Substitutions in an antibody Fv against a bacterial nucleotidyl transferase domain protein

Target, a bacterial polymerase nucleotidyl transferase domain-containing protein: MNIEELKPQIIERLKFLQPDKIILFGSYAYGTPTKESDIDLFLIKNSNIENIRELKVQAKLKLRDLISKYKIGFDILISSEDFVNSREDYFYKIDILQNGKVIYE

Starting Fv: VH: QITLKESGPTLVKPTQTLTLTCTFSGFSLSKPDVQVSWIRQPPGKALEWLASIDYKDNKYNNPSLKSRLTVTKDTSKNQVVLTMTNMDPVDTATYYCARLLQTSRGYLKFTIWGQGTLVTVSS VL: DIQMTQSPSSLSTSVGDRVTITCRASQDIDDDLAWYQQKPGKAPKLLIYAADKLESGVASRFSGSGSGTDFTFTISSLQPEDVATYFCQQFFSEPWTFGQGTKLEIK

This is the structural model for those sequences.
């Protein structure tokens, strides 16, 4: 499975959420993915936080055919840019902002 | 130490406007991961979320009550104010304010609640 | 609106017993469920968030499980101080809604 071939397919399915950015992180971005590694995606969306969890479920549903075709899992997080920029922890500063790869904006 | 305290009238007549103030300490309403919320509990009934306000003055209201509710904040005083118009005896409840926190993985939780204030609506 | 239905409405059991309370959502809410304890005359206290995550400072005898529509809250060994009403609450979709509560008493 080639992550570069999968990126356009991921983007096409997630555009319905009108994200401001899609960031690839984790092993597929800067690590050594294994056959059992999930594809880790962080969506920046500057909408009300009260609906973000429903959007995550809808995103996973839109990706179901890729999951079946490629036998791979997705891990999806969604937050606002302000939330991400306010975080002081290693995950947001390093894994997302420094090492994450923007695949859509 | 994080605290929240509700203040305002305990008795209101039908049709009057209720104004409640939440005074908090130990945190500020200046970061994207924090909101202050109002929740009420009628005697013997379930809790009901009313409204929330975030650091940018975005306001979130229970749709069933939206026309009656106003939530505002005064960051210099660490206060959030709930105004509820046209009070009715069915609005008799204990009113709480609470801190709403978004975790790093995107979950929400009401982390700390005020002690609550009982508001009775009676003629 | 998402309705949260708890079972049972009340429960009386002995110190040391295992207590189980269930909460059912009217639609799939993933794992966006919290459990609260409320003692008479007091504000709710958060025990569990995200269905199974223990809030900091909460005793390890409290636990939660489930996803989708069916959730379970457990006290592994009931203590005298656990006499309270327990509520579930969903954060999946506004308006955020609460269960009607389960009143727990000791025989």
């Amino acid at each position: 499975m080639n992550i570069e071939e999968l990126k356009p397919q991921i983007i096409e399915r997630l555009k319905f959420l009108q994200p401001d950015k899609i960031i690839l992180f984790g092993s597929y971005a800067y690590g050594t993915p294994t056959k059992e590694s999930d594809i880790d995606l962080f969506l920046i969306k500057n909408s009300n936080i009260e609906n973000i969890r429903e959007l995550k479920v809808q995103a996973k549903l839109k990706l179901r055919d890729l999951i079946s075709k490629y036998k791979i899992g997705f891990d999806i997080l969604i937050s606002s840019e302000d939330f991400v920029n306010s975080r002081e922890d290693y995950f947001y500063k390093i894994d997302i902002l420094q090492n994450g790869k923007v695949i859509y904006e | 130490q994080i605290t929240l305290k509700e203040s305002g009238p305990t008795l209101v007549k039908p049709t009057q406007t209720l104004t409640l103030t939440c005074t908090f300490s130990g945190f500020s309403l200046s970061k994207p991961d924090v909101q202050v919320s109002w929740i009420r509990q009628p005697p013997g009934k379930a809790l009901e979320w009313l409204a929330s306000i975030d650091y940018k003055d975005n306001k979130y209201n229970n749709p069933s009550l939206k026309s009656r509710l106003t939530v505002t904040k005064d960051t210099s005083k660490n206060q959030v104010v709930l105004t509820m118009t046209n009070m009715d005896p069915v609005d008799t409840a204990t009113y709480y304010c609470a801190r709403l926190l978004q975790t790093s993985r995107g979950y929400l939780k009401f982390t700390i609640w005020g002690q609550g204030t009982l508001v009775t609506v009676s003629s | 609106d998402i309705q949260m239905t708890q079972s049972p409405s009340s429960l009386s059991t002995s110190v040391g017993d295992r207590v189980t309370i269930t909460c059912r959502a009217s639609q799939d809410i993933d794992d966006d469920l919290a459990w609260y304890q409320q003692k008479p005359g007091k504000a709710p206290k958060l025990l569990i968030y995200a269905a199974d995550k223990l809030e900091s400072g909460v005793a390890s005898r409290f636990s939660g499980s489930g996803s989708g529509t069916d959730f379970t809250f457990t006290i592994s060994s009931l203590q005298p101080e656990d006499v309270a009403t327990y509520f579930c609450q969903q954060f999946f979709s506004e308006p955020w809604t609460f269960g009607q509560g389960t009143k727990l008493e000791i025989k």

Residues are numbered sequentially along each chain, not by an antibody scheme. Fv residues are marked heavy or light, and all others belong to the target. At the start, the heavy chain meets helix residues D82, F83, S86 and Y92, strand residue S79 and loop residues N48 and R87. Both chains reach the helix carrying E50, R53 and V57. All structures and binding changes here are computed predictions, not observations.

1. Q: Heavy Q102, in CDR-H3, hydrogen-bonds to S79 and rests on F83. Does heavy Q102S favour binding or disfavour it?

A: It strongly disfavours predicted binding, so the start remains the running best. No reliable bound structure emerges. Serine may be too short to reach either partner.

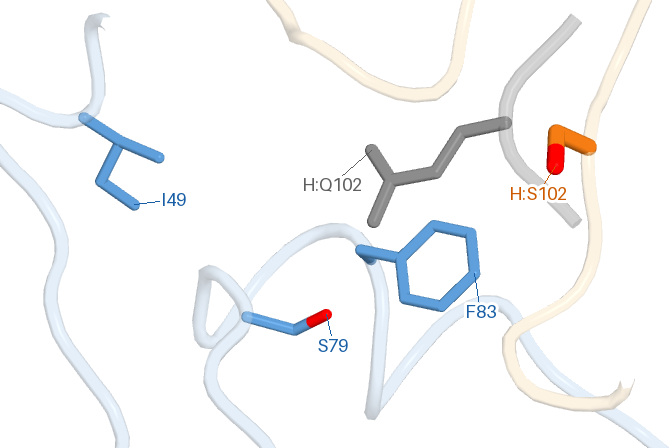
Heavy Q102S with target I49, S79 and F83, showing the old side chain in gray, the new one in orange and target residues in blue. In every panel, a dashed line is a polar contact in that particular model; the text follows the consensus of the predictions, so the two can differ.

2. Q: Heavy G106, in CDR-H3, makes a backbone hydrogen bond to R53. Is heavy G106L worth synthesizing for tighter binding?

A: Yes, it is predicted to bind far better and becomes the running best. Leucine keeps the backbone bond and nestles against F42, L77, S79 and F83. Covering this largely hydrophobic patch probably explains the gain. Elsewhere, heavy Q102 loses its bond to S79, while heavy S104 gains one to D89 and light E94 one to N51.

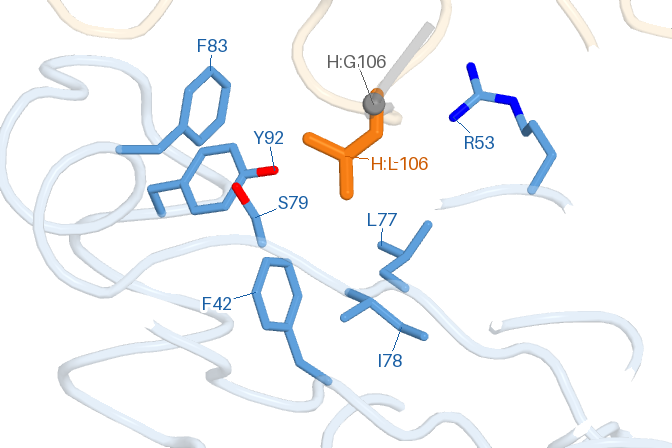
Heavy G106L with target F42, R53, L77, S79 and F83.

3. Q: Light E94, in CDR-L3, lies near the like-charged E50 and bonds to N51 through the backbone. Does light E94S raise, lower or preserve binding?

A: It lowers predicted binding and is dropped. Serine keeps the N51 bond but adds nothing, and heavy S104 loses its bond to D89. Removing the charge is apparently not enough here.

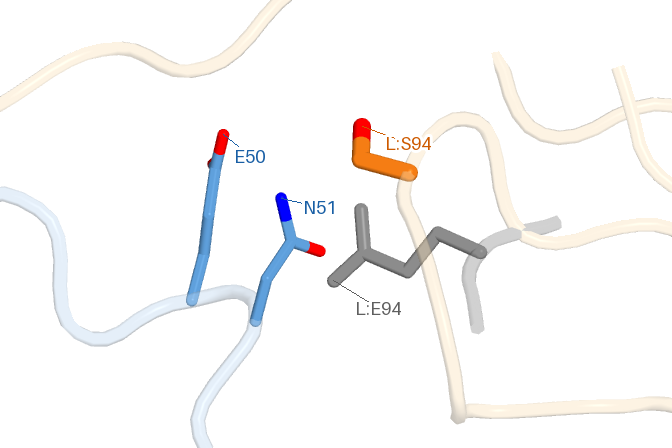
Light E94S with target E50 and N51.

4. Q: Heavy R105, in CDR-H3, lies against target F91. Would you estimate that heavy R105K improves, impairs or maintains binding?

A: It is expected to impair binding, so arginine stays. Lysine finds no lasting contact, suggesting that arginine's reach or flat guanidinium group matters beyond its charge.

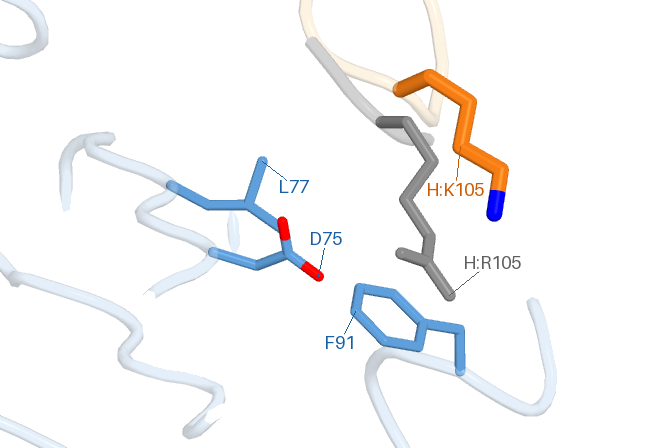
Heavy R105K with target D75, L77 and F91.

5. Q: Light F92, in CDR-L3, leans on R53 and V57. How would light F92D change the interaction?

A: It is predicted to weaken it and is not kept. Aspartate still touches R53 and forms a salt bridge with it, but leaves V57. R53 also loses its backbone bond with heavy L106 and its packing with light D32. The new ion pair seemingly cannot repay those losses.

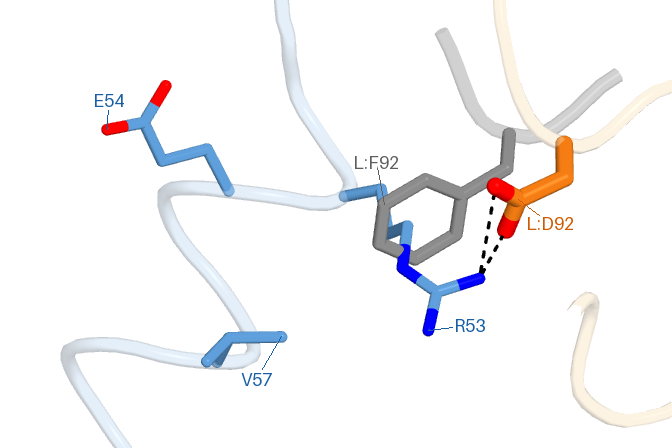
Light F92D with target R53, E54 and V57.

6. Q: Heavy P32, in CDR-H1, sits against D82, F83 and S86, while light D32, in CDR-L1, touches and salt-bridges R53. How does heavy P32H + light D32Q stack up against the running best?

A: Far behind in predicted binding, with no dependable pose. Histidine may crowd the helix and glutamine gives up the charge, but their effects cannot be separated.

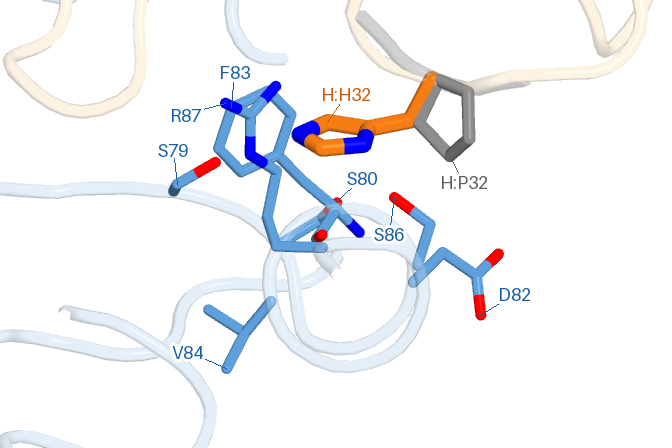
Heavy P32H laid onto the earlier design's pose, with target D82, F83, S86 and R87.

7. Q: Heavy P32 touches D82, F83 and S86, and light F92 touches R53 and V57. Does heavy P32S + light F92P favour binding or disfavour it?

A: It sharply disfavours modelled binding and is discarded. The Fv cannot be placed confidently. Removing one proline and adding another could reshape both loops as well as cost packing, and either substitution may be responsible.

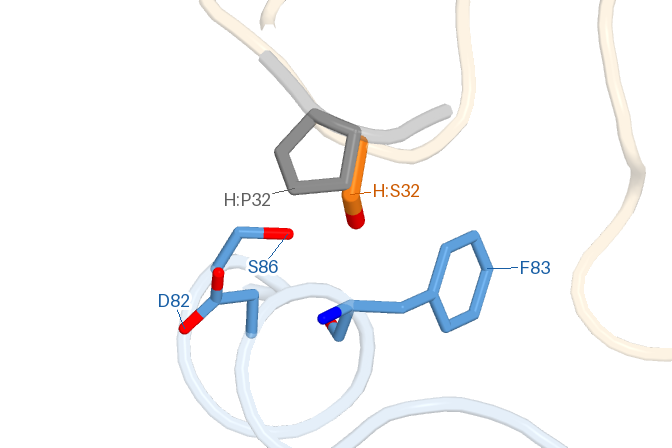
Heavy P32S laid onto the earlier design's pose, with target D82, F83 and S86.

8. Q: Light F91, in CDR-L3, only grazes R53. Is light F91S worth making for tighter binding?

A: No, it is predicted to bind far worse, and its placement is uncertain. So slight a contact does not explain this. The ring may instead support the Fv's own loops.

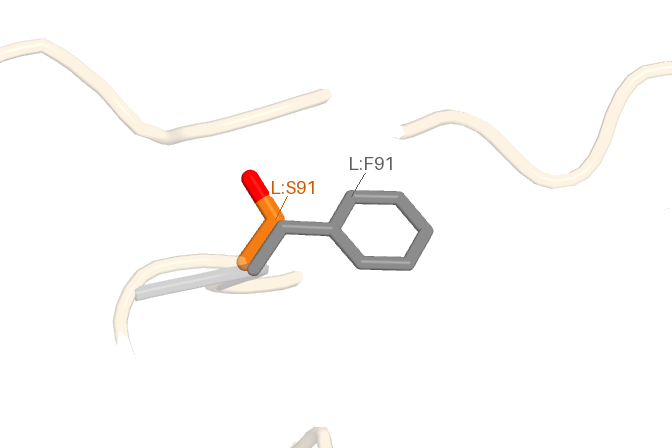
Light F91S laid onto the earlier design's pose, with no target residue close enough to draw.

9. Q: Heavy K56, in CDR-H2, forms a salt bridge with D82. Does heavy K56Y raise, lower or preserve binding?

A: It greatly lowers computed binding, so lysine stays. No convincing complex results. A bulky, neutral ring presumably cannot replace the positive charge facing D82.

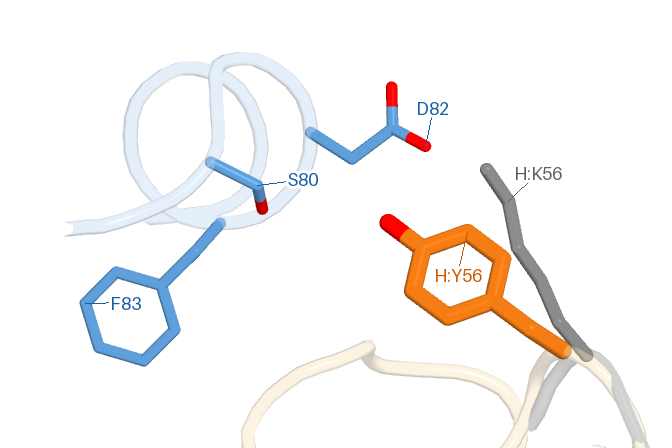
Heavy K56Y laid onto the earlier design's pose, with target S80, D82 and F83.

10. Q: Heavy Y55, in CDR-H2, hydrogen-bonds to D82, and light S93, in CDR-L3, to E54. Is heavy Y55W + light S93V likely to improve, impair or maintain binding?

A: It is expected to impair binding and is set aside. Tryptophan rests on D82 and valine on N51, but both hydrogen bonds go, as does that from heavy S104 to D89. Trading polar bonds for packing may be the cost, though neither substitution is isolated.

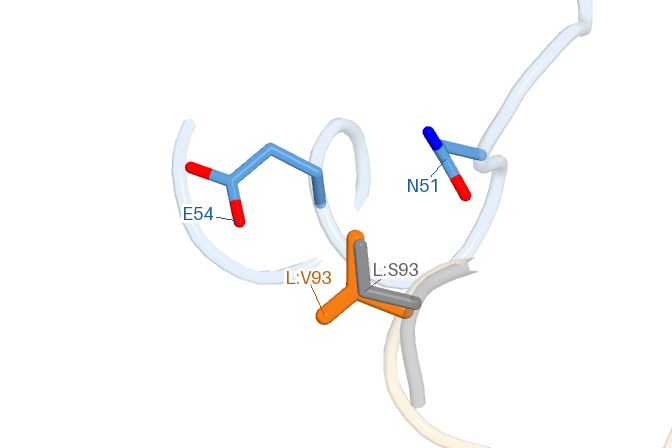
Light S93V with target N51 and E54.

11. Q: Light F91 brushes R53, and light E94 sits near E50 with a backbone bond to N51. How would light F91L + light E94S change the interaction?

A: Little change is predicted, and the running best stands. Leucine still brushes R53, while serine touches and hydrogen-bonds to E50. Heavy Y107 gains packing with R53, and light D30 and light D31 salt-bridge target K56 and R53 respectively, but heavy S104 loses its D89 bond. Gains and losses may cancel, with leucine perhaps supplying bulk that serine lacks at light 91.

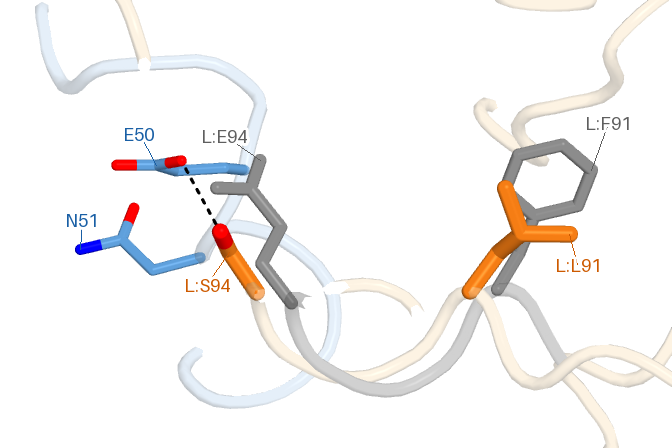
Light F91L + light E94S with target E50 and N51.

12. Q: Heavy K59, in CDR-H2, has no persistent target contact, and heavy Q102 now only rests on F83. How does heavy K59Q + heavy Q102L compare with the running best?

A: Roughly level in predicted binding, so neither is kept. Glutamine likewise finds no partner, and leucine retains the F83 contact. Size may matter more than polarity at heavy 102.

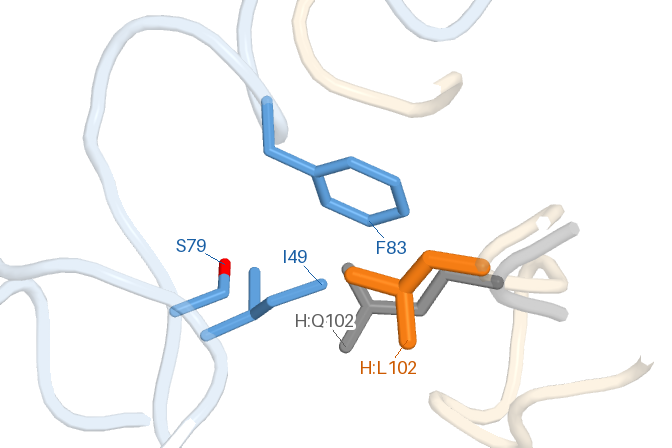
Heavy Q102L with target I49, S79 and F83.

13. Q: Heavy R105 lies against target F91, and light S93 hydrogen-bonds to E54. Does heavy R105G + light S93D favour binding or disfavour it?

A: It heavily disfavours predicted binding and is dropped, with no trustworthy pose. Glycine removes a packing side chain and aspartate may repel E54, so either or both could contribute.

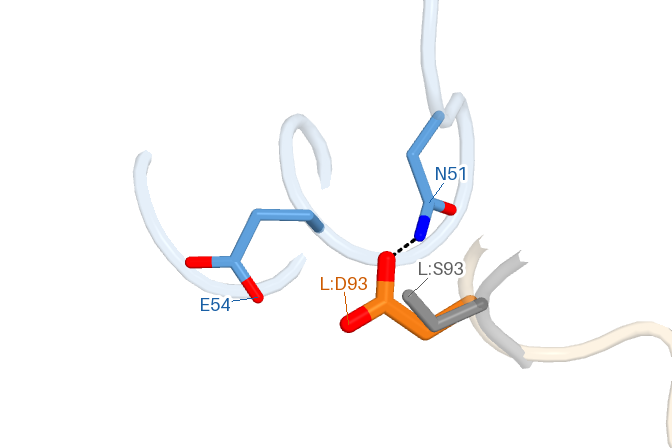
Light S93D with target N51 and E54.

14. Q: In CDR-H3, heavy T103 skims F83, while heavy S104 hydrogen-bonds to R87 and D89 and, through the backbone, to Y92. Is heavy T103D + heavy S104Y worth synthesizing for tighter binding?

A: Yes, it is predicted to bind better and becomes the running best. Aspartate skims F83 and R87. Tyrosine gives up the R87 and D89 bonds, keeps the Y92 bond and settles against target F91, which heavy R105 leaves. Aromatic packing may help, as may a negative charge near R87, but neither can be credited alone.

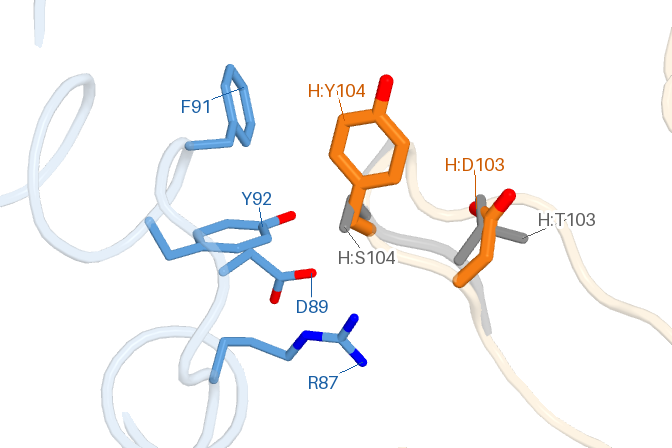
Heavy T103D + heavy S104Y with target R87, D89, F91 and Y92.

15. Q: Light E94 still has its backbone bond to N51. On this running best, does light E94S raise, lower or preserve binding?

A: It raises predicted binding and is carried forward. Serine touches and hydrogen-bonds to E50, and heavy Y60 gains packing with N48 and E50, although light S93 loses its E54 bond. Context probably decides the result: in design 3, serine makes no E50 bond, and designs 3 and 11 both forfeit a D89 bond that is already gone here.

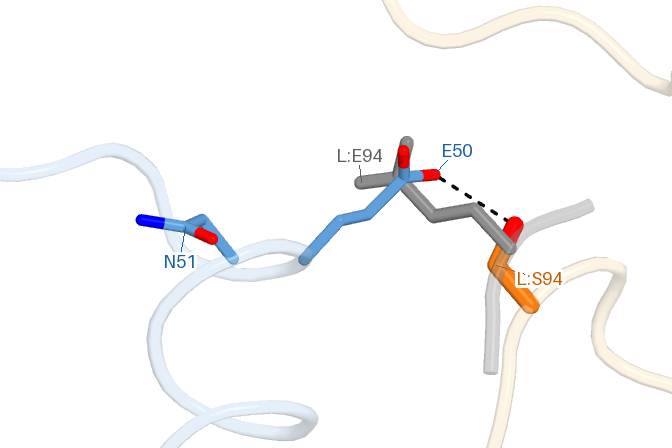
Light E94S with target E50 and N51.

16. Q: Heavy P32 still sits against D82, F83 and S86. Would you estimate that heavy P32V improves, impairs or maintains binding?

A: It is expected to impair binding severely, so proline stays. Valine keeps D82 and F83 but misses S86. Light S94 parts from E50 and heavy Y60 from N48, despite new light-chain contacts with target N51, E54 and K56. Proline's compact, rigid ring may set how the whole Fv sits.

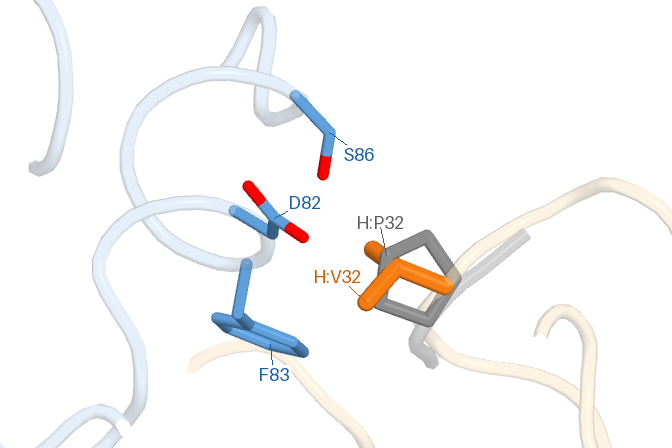
Heavy P32V with target D82, F83 and S86.

17. Q: Heavy Y60, in CDR-H2, lies across N48, I49 and E50. How does heavy Y60S stack up against the running best?

A: Roughly level in predicted binding, and tyrosine is retained. Serine hydrogen-bonds to E50, while light S94 loses its own bond there. The tyrosine's packing appears dispensable.

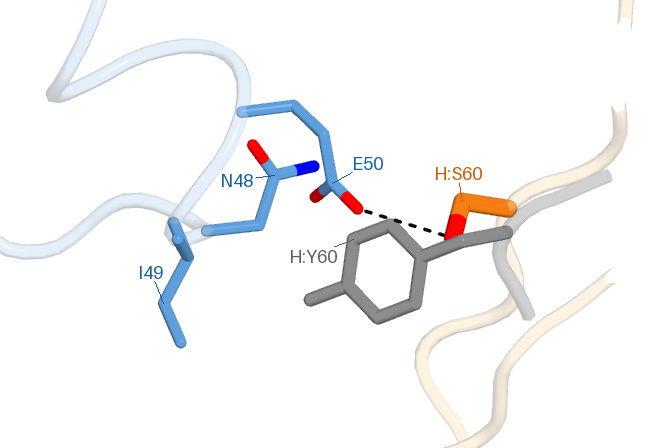
Heavy Y60S with target N48, I49 and E50.

The overall best is design 15, carrying heavy T103D + heavy S104Y + heavy G106L + light E94S. It has a confidently modelled interface and is predicted to bind far better than the start.

Its sequence: VH: QITLKESGPTLVKPTQTLTLTCTFSGFSLSKPDVQVSWIRQPPGKALEWLASIDYKDNKYNNPSLKSRLTVTKDTSKNQVVLTMTNMDPVDTATYYCARLLQDYRLYLKFTIWGQGTLVTVSS VL: DIQMTQSPSSLSTSVGDRVTITCRASQDIDDDLAWYQQKPGKAPKLLIYAADKLESGVASRFSGSGSGTDFTFTISSLQPEDVATYFCQQFFSSPWTFGQGTKLEIK

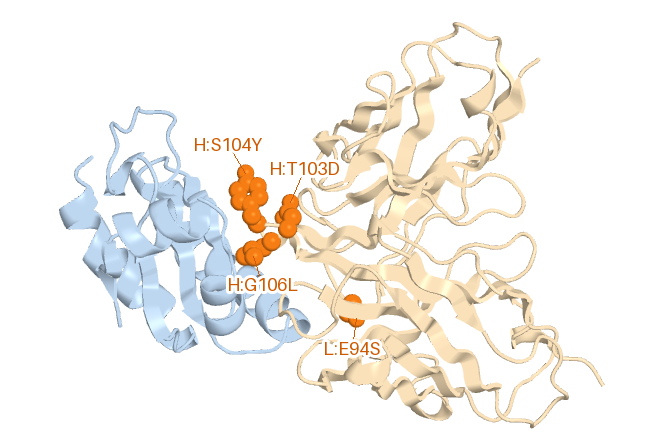
The whole final complex, with the target in pale blue, the Fv in pale orange and side chains that differ from the start as orange spheres.

Against this target, the predictions favour a hydrophobic side chain at heavy 106 covering F42, L77 and F83. They also favour tyrosine at heavy 104 against target F91, in combination with aspartate at heavy 103. Proline is preferred at heavy 32, phenylalanine at light 92 against V57, and some bulk at heavy 102 and light 91.

Around this packing, the favoured design matches charges: heavy K56 with D82, heavy D33 with R87, light D32 with R53, and heavy R105, in the final complex, with D75. Serine at light 94 can help when it bonds to E50. The predictions argue against shrinking the bulky positions to serine, replacing heavy P32, heavy K56 or heavy R105, and exchanging the ring of light F92 for a salt bridge.